# Three Helices on a Bacterial Synthase: A Study in Interface Chemistry

## The target and its site

The target was 6-carboxy-5,6,7,8-tetrahydropterin synthase from bacteria, an enzyme on the route to queuosine, a modified nucleoside found in transfer RNA.

Target sequence: MPQNPFICKKVSFEAGHRLPHHHSKCKNLHGHHYELEVMIGGPLSLDQQSSSYGMVADFHDLKHILKKHILEPWDHAFFVYEKDLELLNFLNSLPEHKTVVTPLPPTAEHLAQLAFNTLNQQMPQNWNLKIVRLYETPTCWAEVSNSLED

The binder was a minibinder, a small protein of 77 residues built from helices.

Starting binder sequence: RSYEDYAQLLYDFIKKMGASKEKQKEAKEKVDYLLKLKEKISIEMFIFGLQMVLFEIGANQDQIKELYKILEKAKNN

Modelled complex:
């Protein structure tokens, strides 16, 4: 049999953050149109009685997982570093906003790590999450890959 | 300049960028809540809050950066 195939799903969302800055701790909100690419590797399902026969993963199921676990919590959210206490206190005093608190500064790299870990935990165990790639702009991305292969 | 003066700069900017009347109303409501906090937050955090309002009504990063430059220029005058 040839090598196991991949499938890829791309989703997008809008979010804002600030990063620690040497001379601009409270000044700049950075808003981005993020694009997230998710690659799932095989093998193909060979169960002819399954609705997923011949698939690595059902794109509908992948879409649902991405919507529930990434888009719903992250779209139009503010990513806030957990040690940015002034911003956290300010946000906690506001009504009806969406905040995602991050253990490290919310760089594209760390957000890609968080997305990978979340999806790996939430996907069916027989799916093989190969790559999560997060674009901060059309030409700039961060990537987390599963180097352990199977 | 008062916190209300900075809020007016946001309102003028939103109008200039062509935001709908509905988005202008949404922005006003959010800023009204920020103004209730003015005794508890620095002017710098209030300015950040104005940028959040602009983001929440759909502004892109270039528009958010443009507003920030306007507000900082006003603060330094």
């Amino acid at each position: 049999m040839p090598q196991n195939p991949f499938i890829c799903k791309k989703v997008s969302f809008e979010a804002g953050h600030r990063l620690p800055h040497h001379h601009s701790k409270c000044k700049n909100l950075h808003g981005h149109h993020y694009e997230l690419e998710v690659m799932i590797g095989g093998p193909l399902s060979l169960d002819q009685q399954s609705s997923s026969y011949g698939m690595v993963a059902d794109f509908h199921d992948l879409k649902h997982i991405l919507k529930k676990h990434i888009l719903e919590p992250w779209d139009h959210a503010f990513f806030v570093y957990e040690k940015d206490l002034e911003l956290l206190n300010f946000l906690n005093s506001l009504p009806e906003h969406k905040t995602v608190v991050t253990p490290l500064p919310p760089t594209a790299e760390h957000l890609a790590q968080l997305a990978f870990n979340t999806l790996n935990q939430q996907m069916p165990q027989n799916w093989n999450l190969k790559i999560v790639r997060l674009y901060e702009t059309p030409t700039c991305w961060a990537e987390v890959s599963n180097s352990l292969e199977d | 300049r008062s916190y209300e003066d900075y809020a007016q700069l946001l309102y003028d900017f939103i109008k200039k960028m062509g935001a709908s009347k509905e988005k202008q109303k949404e922005a006003k409501e959010k800023v009204d809540y920020l103004l209730k906090l003015k005794e508890k937050i620095s002017i710098e955090m209030f300015i950040f809050g104005l940028q959040m309002v602009l983001f929440e009504i759909g502004a892109n990063q270039d528009q958010i950066k443009e507003l920030y430059k306007i507000l900082e220029k006003a603060k330094n005058n």

The site on the target mixes greasy and polar surface. One side is a helix carrying E86, L87, F90 and L91, followed by a loop with L94, P95 and E96. The other is the loop K25 to L29, which leads into a strand with H30 and G31. F78 and A15 lie on neighboring strands. In the starting model, binder helix 2 covered F90, L94 and P95, helix 3 ran across the middle, and helix 4 lay along the K27 to G31 stretch.

Structures and effects alike were computed: the effects came from interface scores, and no experiment tested them.

## The K27–N28 loop

The first variant changed Y to F at position 68, on binder helix 4, and scored level with the starting design, which stayed the best design so far. Y68 had rested on the target's K27 and N28; F68 rested on C26 and N28. The aromatic ring remained and only the hydroxyl was lost, which probably explains why little changed.

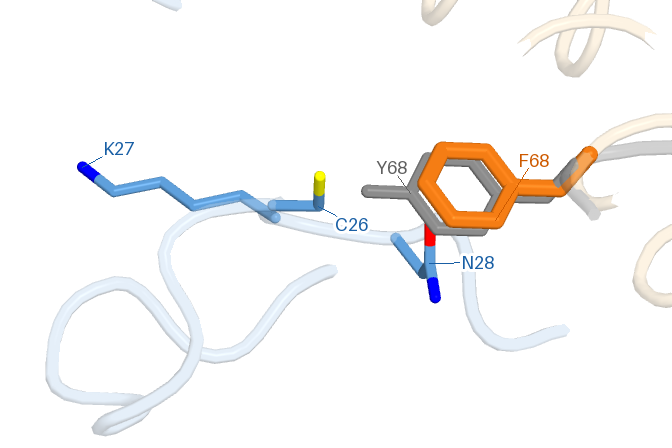
Y68F on the binder, with the old side chain in gray, the new one in orange and the target's C26, K27 and N28 in blue. Each close-up shows one of several predicted models, with close polar atoms joined by dashes; the description keeps to bonds found in a majority of the models.

The next variant paired E to Q at position 56, on helix 3, with the same Y to F at position 68. It too scored about the same as the best design so far, which was kept. E56 had lain against the target's F78, while Q56 made only slight contact with F78 and E96. F68 kept N28 but not K27. Neither mutation gained a firm new partner, in keeping with the flat result.

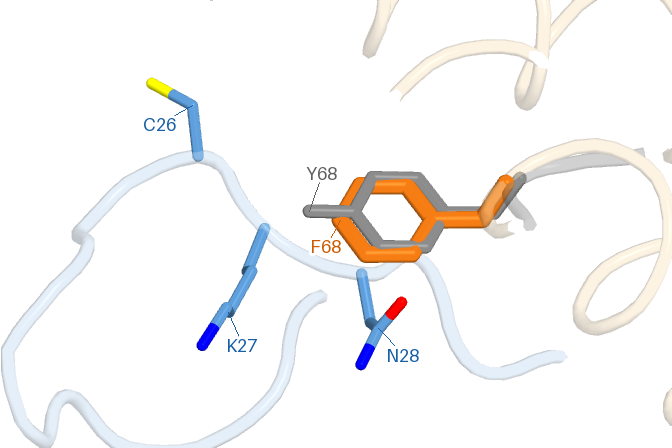
The Y68F mutation of the double variant, beside target residues C26, K27 and N28.

## Around F78 and L29

M to Y at position 52 and Q to E at position 61 were then made together, and the pair scored above the best design so far and replaced it. On helix 3, M52 had touched the target's F78, F90, L91 and L94; Y52 gave up F90 and took on L29. On helix 4, E61 kept Q61's contact with G31 and added H32. Binder Y33 also gained a hydrogen bond to the backbone of S93. An aromatic ring plausibly suits the greasy surface around position 52, but the two mutations were not separated here.

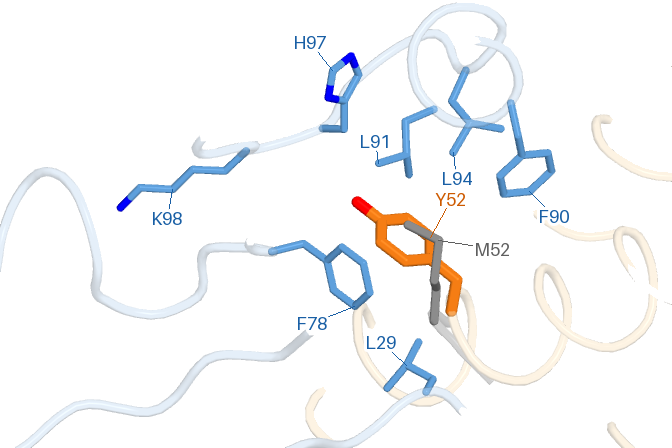
M52Y on the binder, with target residues L29, F78, F90, L91, L94, H97 and K98.

With F to W at position 48 and E to T at position 72, the score fell below the best design so far, and neither mutation was kept. F48, on helix 3, lay among the target's R18, L29, F78, L87 and F90. W48 held all of these and added C26, while position 72 touched nothing steadily before or after. The contacts therefore do not explain the loss. Tryptophan's greater bulk may have strained the packing, but that is only a possibility.

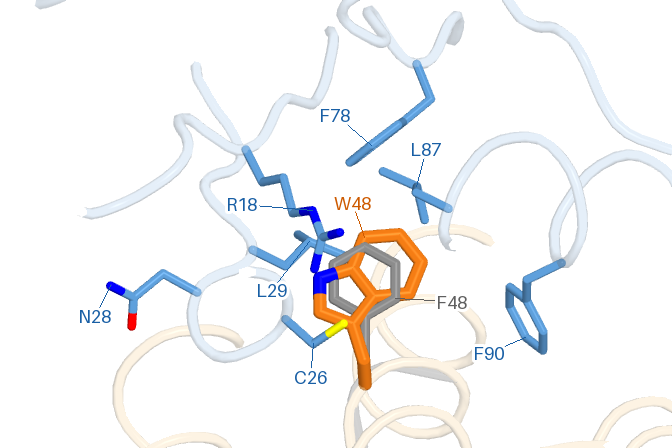
F48W on the binder, with target residues R18, C26, N28, L29, F78, L87 and F90.

## From the N28–H30 stretch to the E86–F90 helix

K to Q at position 65, made alone on helix 4, scored above the best design so far and was carried forward. K65 had no steady partner on the target. Q65 formed hydrogen bonds to N28 and H30 and to the backbone of L29. Nearby, binder Q51 gained hydrogen bonds to N28 and the backbone of L29, and E61 exchanged its contact with G31 for a hydrogen bond to H30. The neutral amide probably suited this polar stretch better than lysine's charge.

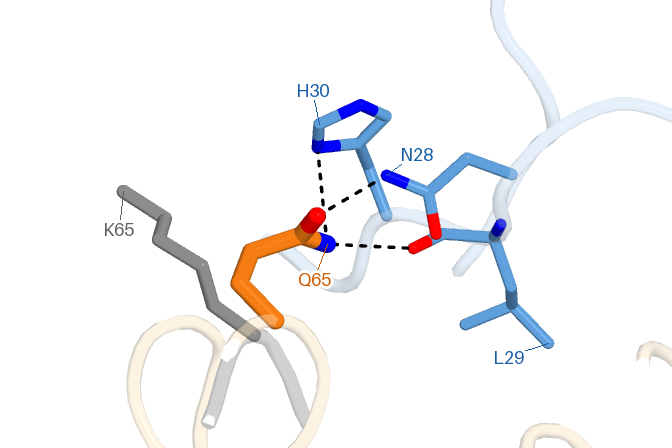
K65Q on the binder, with target residues N28, L29 and H30.

The variant joining M to H at position 45 with Q to L at position 65 scored far below the best design so far and was dropped. M45, on helix 3, had covered the target's E86 and F90; H45 kept E86, now with a hydrogen bond, but lost F90. L65 touched nothing steadily, and Q51 lost its contacts with N28 and L29. Leucine's side chain cannot hydrogen bond, which fits the loss around position 65, though the shares of the two mutations cannot be told apart.

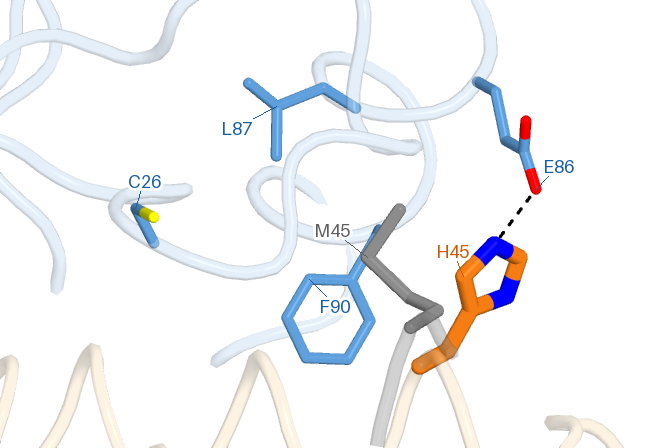
M45H on the binder, with target residues C26, E86, L87 and F90.

M to V at position 45, tested alone, scored below the best design so far, which remained in place. V45 still met both E86 and F90, so the list of contacts shows no cause. Valine is smaller than methionine and may simply have filled the space less well.

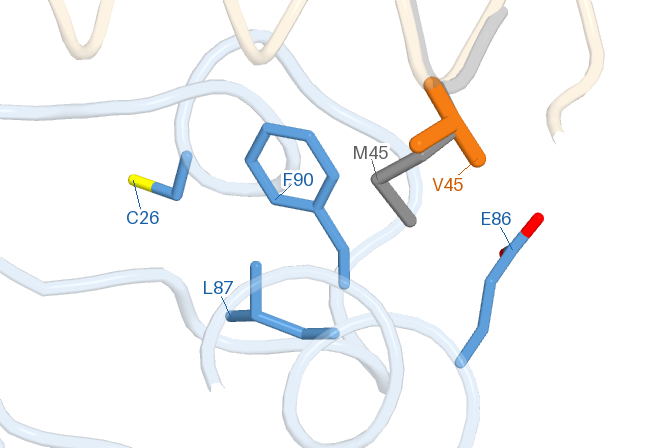
M45V on the binder, with target residues C26, E86, L87 and F90.

M to Y at position 45 came together with Y to L at position 68, and the result was far below the best design so far, so both were set aside. Y45 kept E86 and F90, added C26 and formed a hydrogen bond to E86. L68, however, lost Y68's contact with N28, Q51 lost its hydrogen bonds to N28 and L29, and binder F55 moved off F78. Extra contacts at position 45 evidently did not make up for the rest, and the blame cannot be divided.

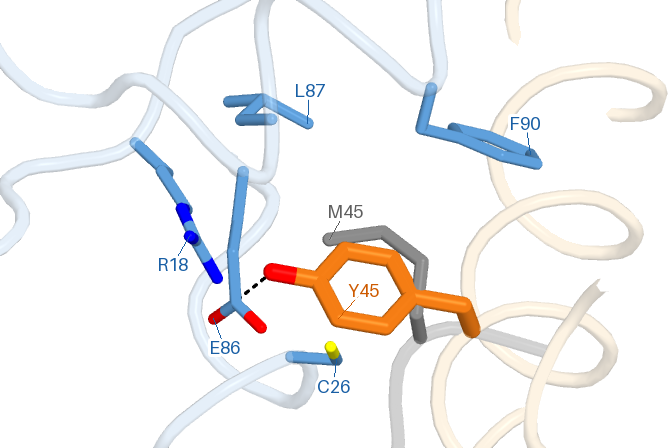
M45Y on the binder, with target residues R18, C26, E86, L87 and F90.

## The greasy middle: F90, L87 and F78

L to K at position 34, on helix 2, scored far below the best design so far and was rejected. L34 had lain against the target's F90. K34 instead formed a salt bridge with E82, in a model where the binder sat differently on the target. A charged side chain is a poor match for an aromatic ring that leucine had covered, which may be why the original arrangement was not held.

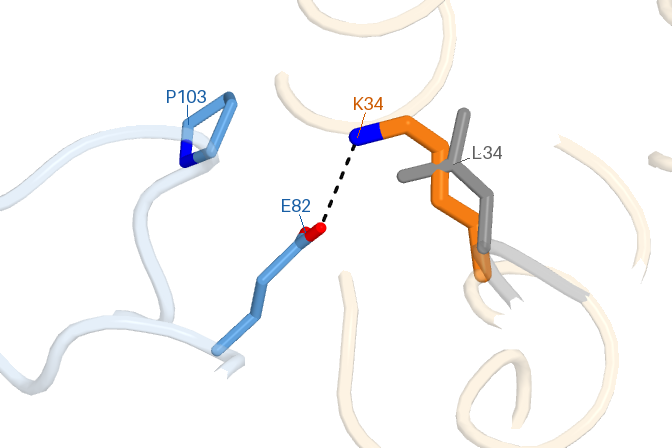
L34K, with the old binder laid onto the new pose, and target residues E82 and P103.

L to W at position 34 with F to I at position 48 also scored far below the best design so far, which was retained. W34 kept F90 and added L94, but I48 held only R18, losing L29, F78, L87 and F90. Binder F55 also left L29 and F78. Isoleucine, smaller and without a ring, probably could not span the surface that phenylalanine had covered, although tryptophan at 34 may have contributed.

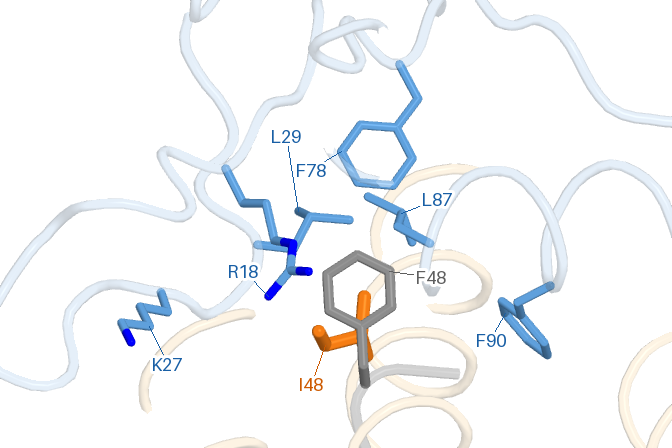
F48I on the binder, with target residues R18, K27, L29, F78, L87 and F90.

I to A at position 41 and F to S at position 55 were tried as a pair, again scoring far below the best design so far, and were not kept. I41, in a binder loop, had touched the target's F90; F55, on helix 3, had met A15, G16, L29 and F78. Neither replacement held a steady contact. Both were smaller, and serine is polar as well, so a loss of greasy contact is the likely reason, with the shares unknown.

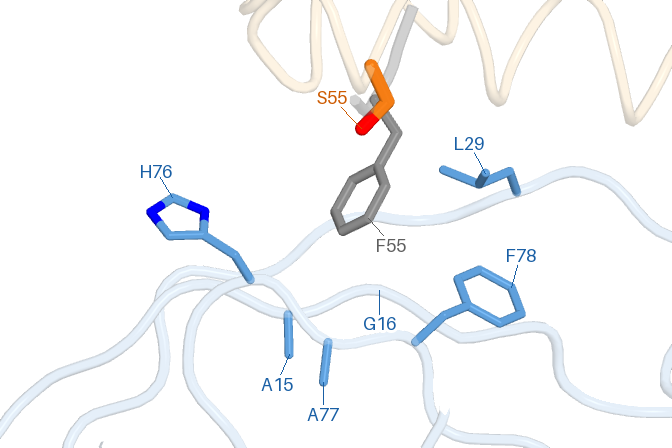
F55S on the binder, with target residues A15, G16, L29, H76, A77 and F78.

## E96 and the K25–N28 loop

E to Q at position 56 returned, this time alone, and scored above the best design so far, becoming its successor. E56 had no steady contact in this background, whereas Q56 formed a hydrogen bond to the backbone of E96. Binder K30 also gained a salt bridge with E96, and Y52 reached H97. Removing a negative charge close to the target's acidic E96 probably helped.

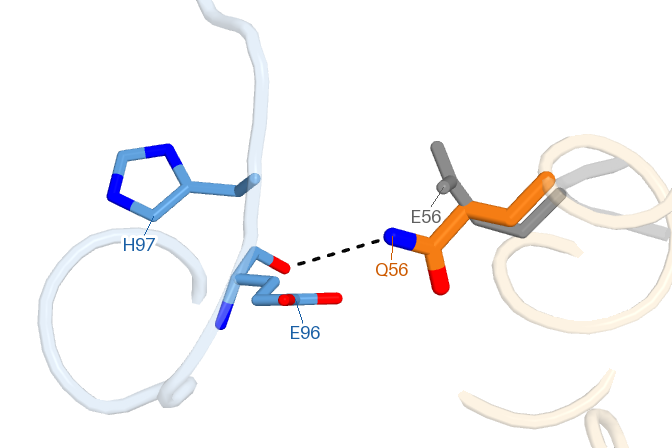
E56Q on the binder, with target residues E96 and H97.

Y to F at position 68, repeated on this improved background, again scored about level, and the best design so far was unchanged. Y68 had rested on K27; F68 rested on C26 and N28. Once more, the hydroxyl seemed to matter little to the score.

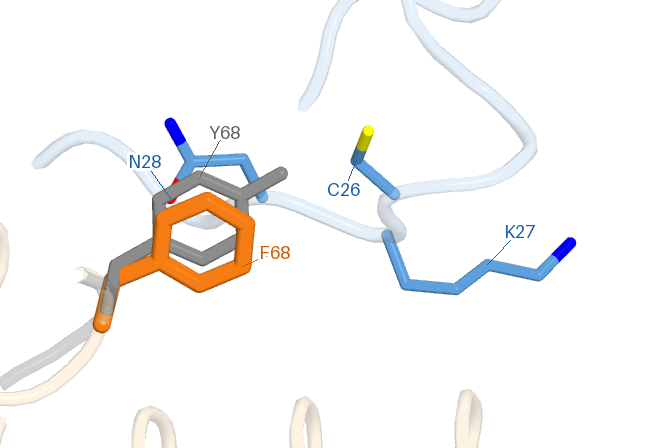
Y68F on the newer background, with target residues C26, K27 and N28.

F to A at position 48 and Q to E at position 51 together scored below the best design so far and went no further. E51 kept Q51's contact with L29 and the hydrogen bond to its backbone. A48 was left with a faint touch on R18, where F48 had also covered C26, L29, F78, L87 and F90. Alanine's small size is the likelier cause, though the pair was not split.

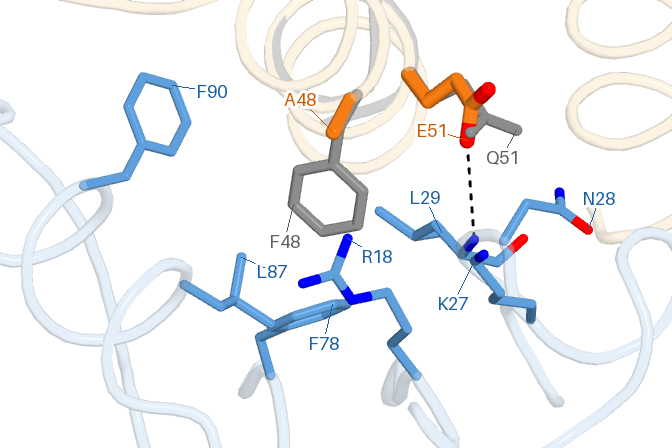
F48A and Q51E on the binder, with target residues R18, K27, N28, L29, F78, L87 and F90.

K to R at position 30, on helix 2, scored about the same as the best design so far, which stood. R30 preserved the salt bridge with E96, as expected when one positive charge replaces another. Y33 lost its hydrogen bond to the backbone of S93, with no clear effect on the score.

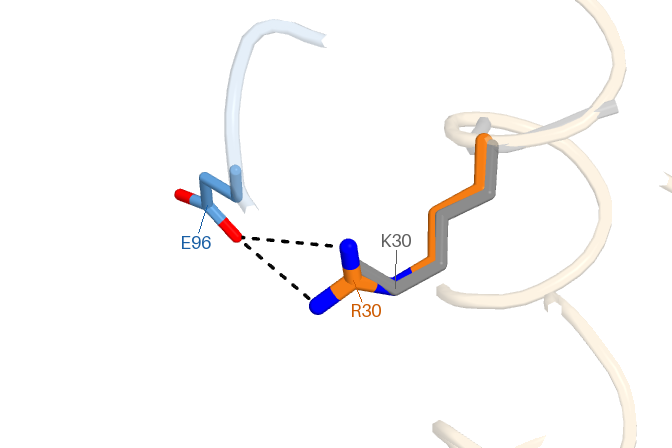
K30R on the binder, with target residue E96.

Y to R at position 68 likewise scored about level, and the best design so far was kept. Y68 had rested on K27, and R68 rested on N28. Q51 and Q65 each lost a hydrogen bond, to the backbone of L29 and to N28 respectively. The contacts do not show what offset those losses.

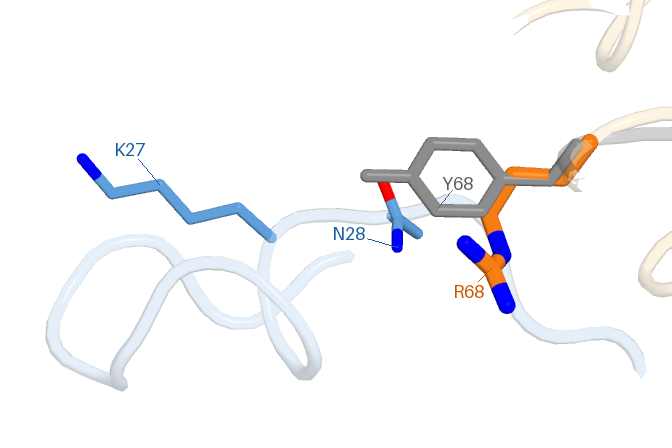
Y68R on the binder, with target residues K27 and N28.

E to R at position 29, on helix 2, joined K to Y at position 75, on helix 4, and the pair scored above the best design so far and took its place. E29 had no steady contact; R29 formed a salt bridge with E96. K75 had sat near K27, a like charge, while Y75 lay against K25 and C26. Both changes relieved or reversed an unfavorable charge, but their contributions were not separated.

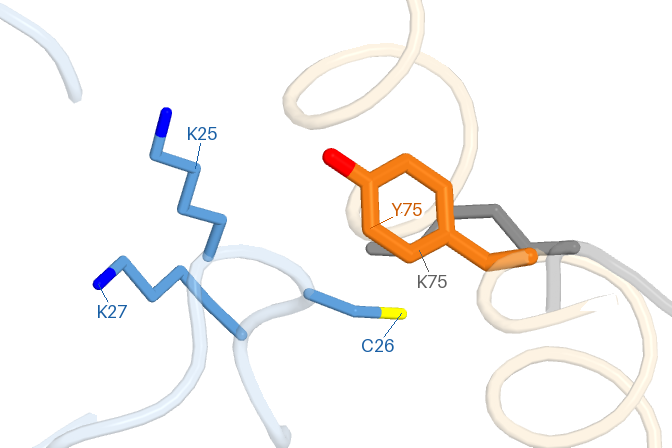
K75Y on the binder, with target residues K25, C26 and K27.

## The finished interface

This last variant was the best overall, scoring far above the starting design. It carried M52Y, Q61E, K65Q, E56Q, E29R and K75Y.

Final binder sequence: RSYEDYAQLLYDFIKKMGASKEKQKEAKRKVDYLLKLKEKISIEMFIFGLQYVLFQIGANEDQIQELYKILEKAYNN

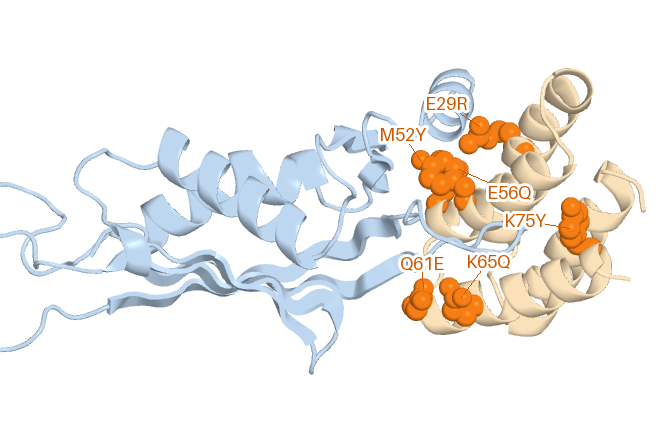
The whole final complex, with the target in pale blue, the binder in pale orange and the side chains that differ from the start as orange spheres.

## What this target wants from a binder

The predictions favor a greasy middle with polar and charged edges. Around the target's F90, they favor leucine at position 34 and methionine at 45: lysine at 34 fared very badly, and valine at 45 did worse even with its contacts intact. Phenylalanine at 48 was in every best design, and tryptophan, isoleucine and alanine there all came in losing pairs. I41 and F55 probably matter too, but were tested only together. Tyrosine at 52 is favored, with the caution that it arrived alongside E61.

At the edges, chemistry should match the partner. Glutamine at 65 suits N28, H30 and the backbone of L29. Near E96, glutamine at 56 is favored over glutamate, and either lysine or arginine serves at 30; arginine at 29 fits the same pattern, though it was tested only with Y75. Position 68 is forgiving, accepting tyrosine, phenylalanine or arginine, while leucine was seen only in a poor pair.

What to avoid, on these predictions, is a charge against F90, shrinking the greasy side chains of the middle, and negative charge facing E96. Nor is a longer list of contacts a promise of a better score, as the variants with tryptophan at 48 and tyrosine at 45 showed.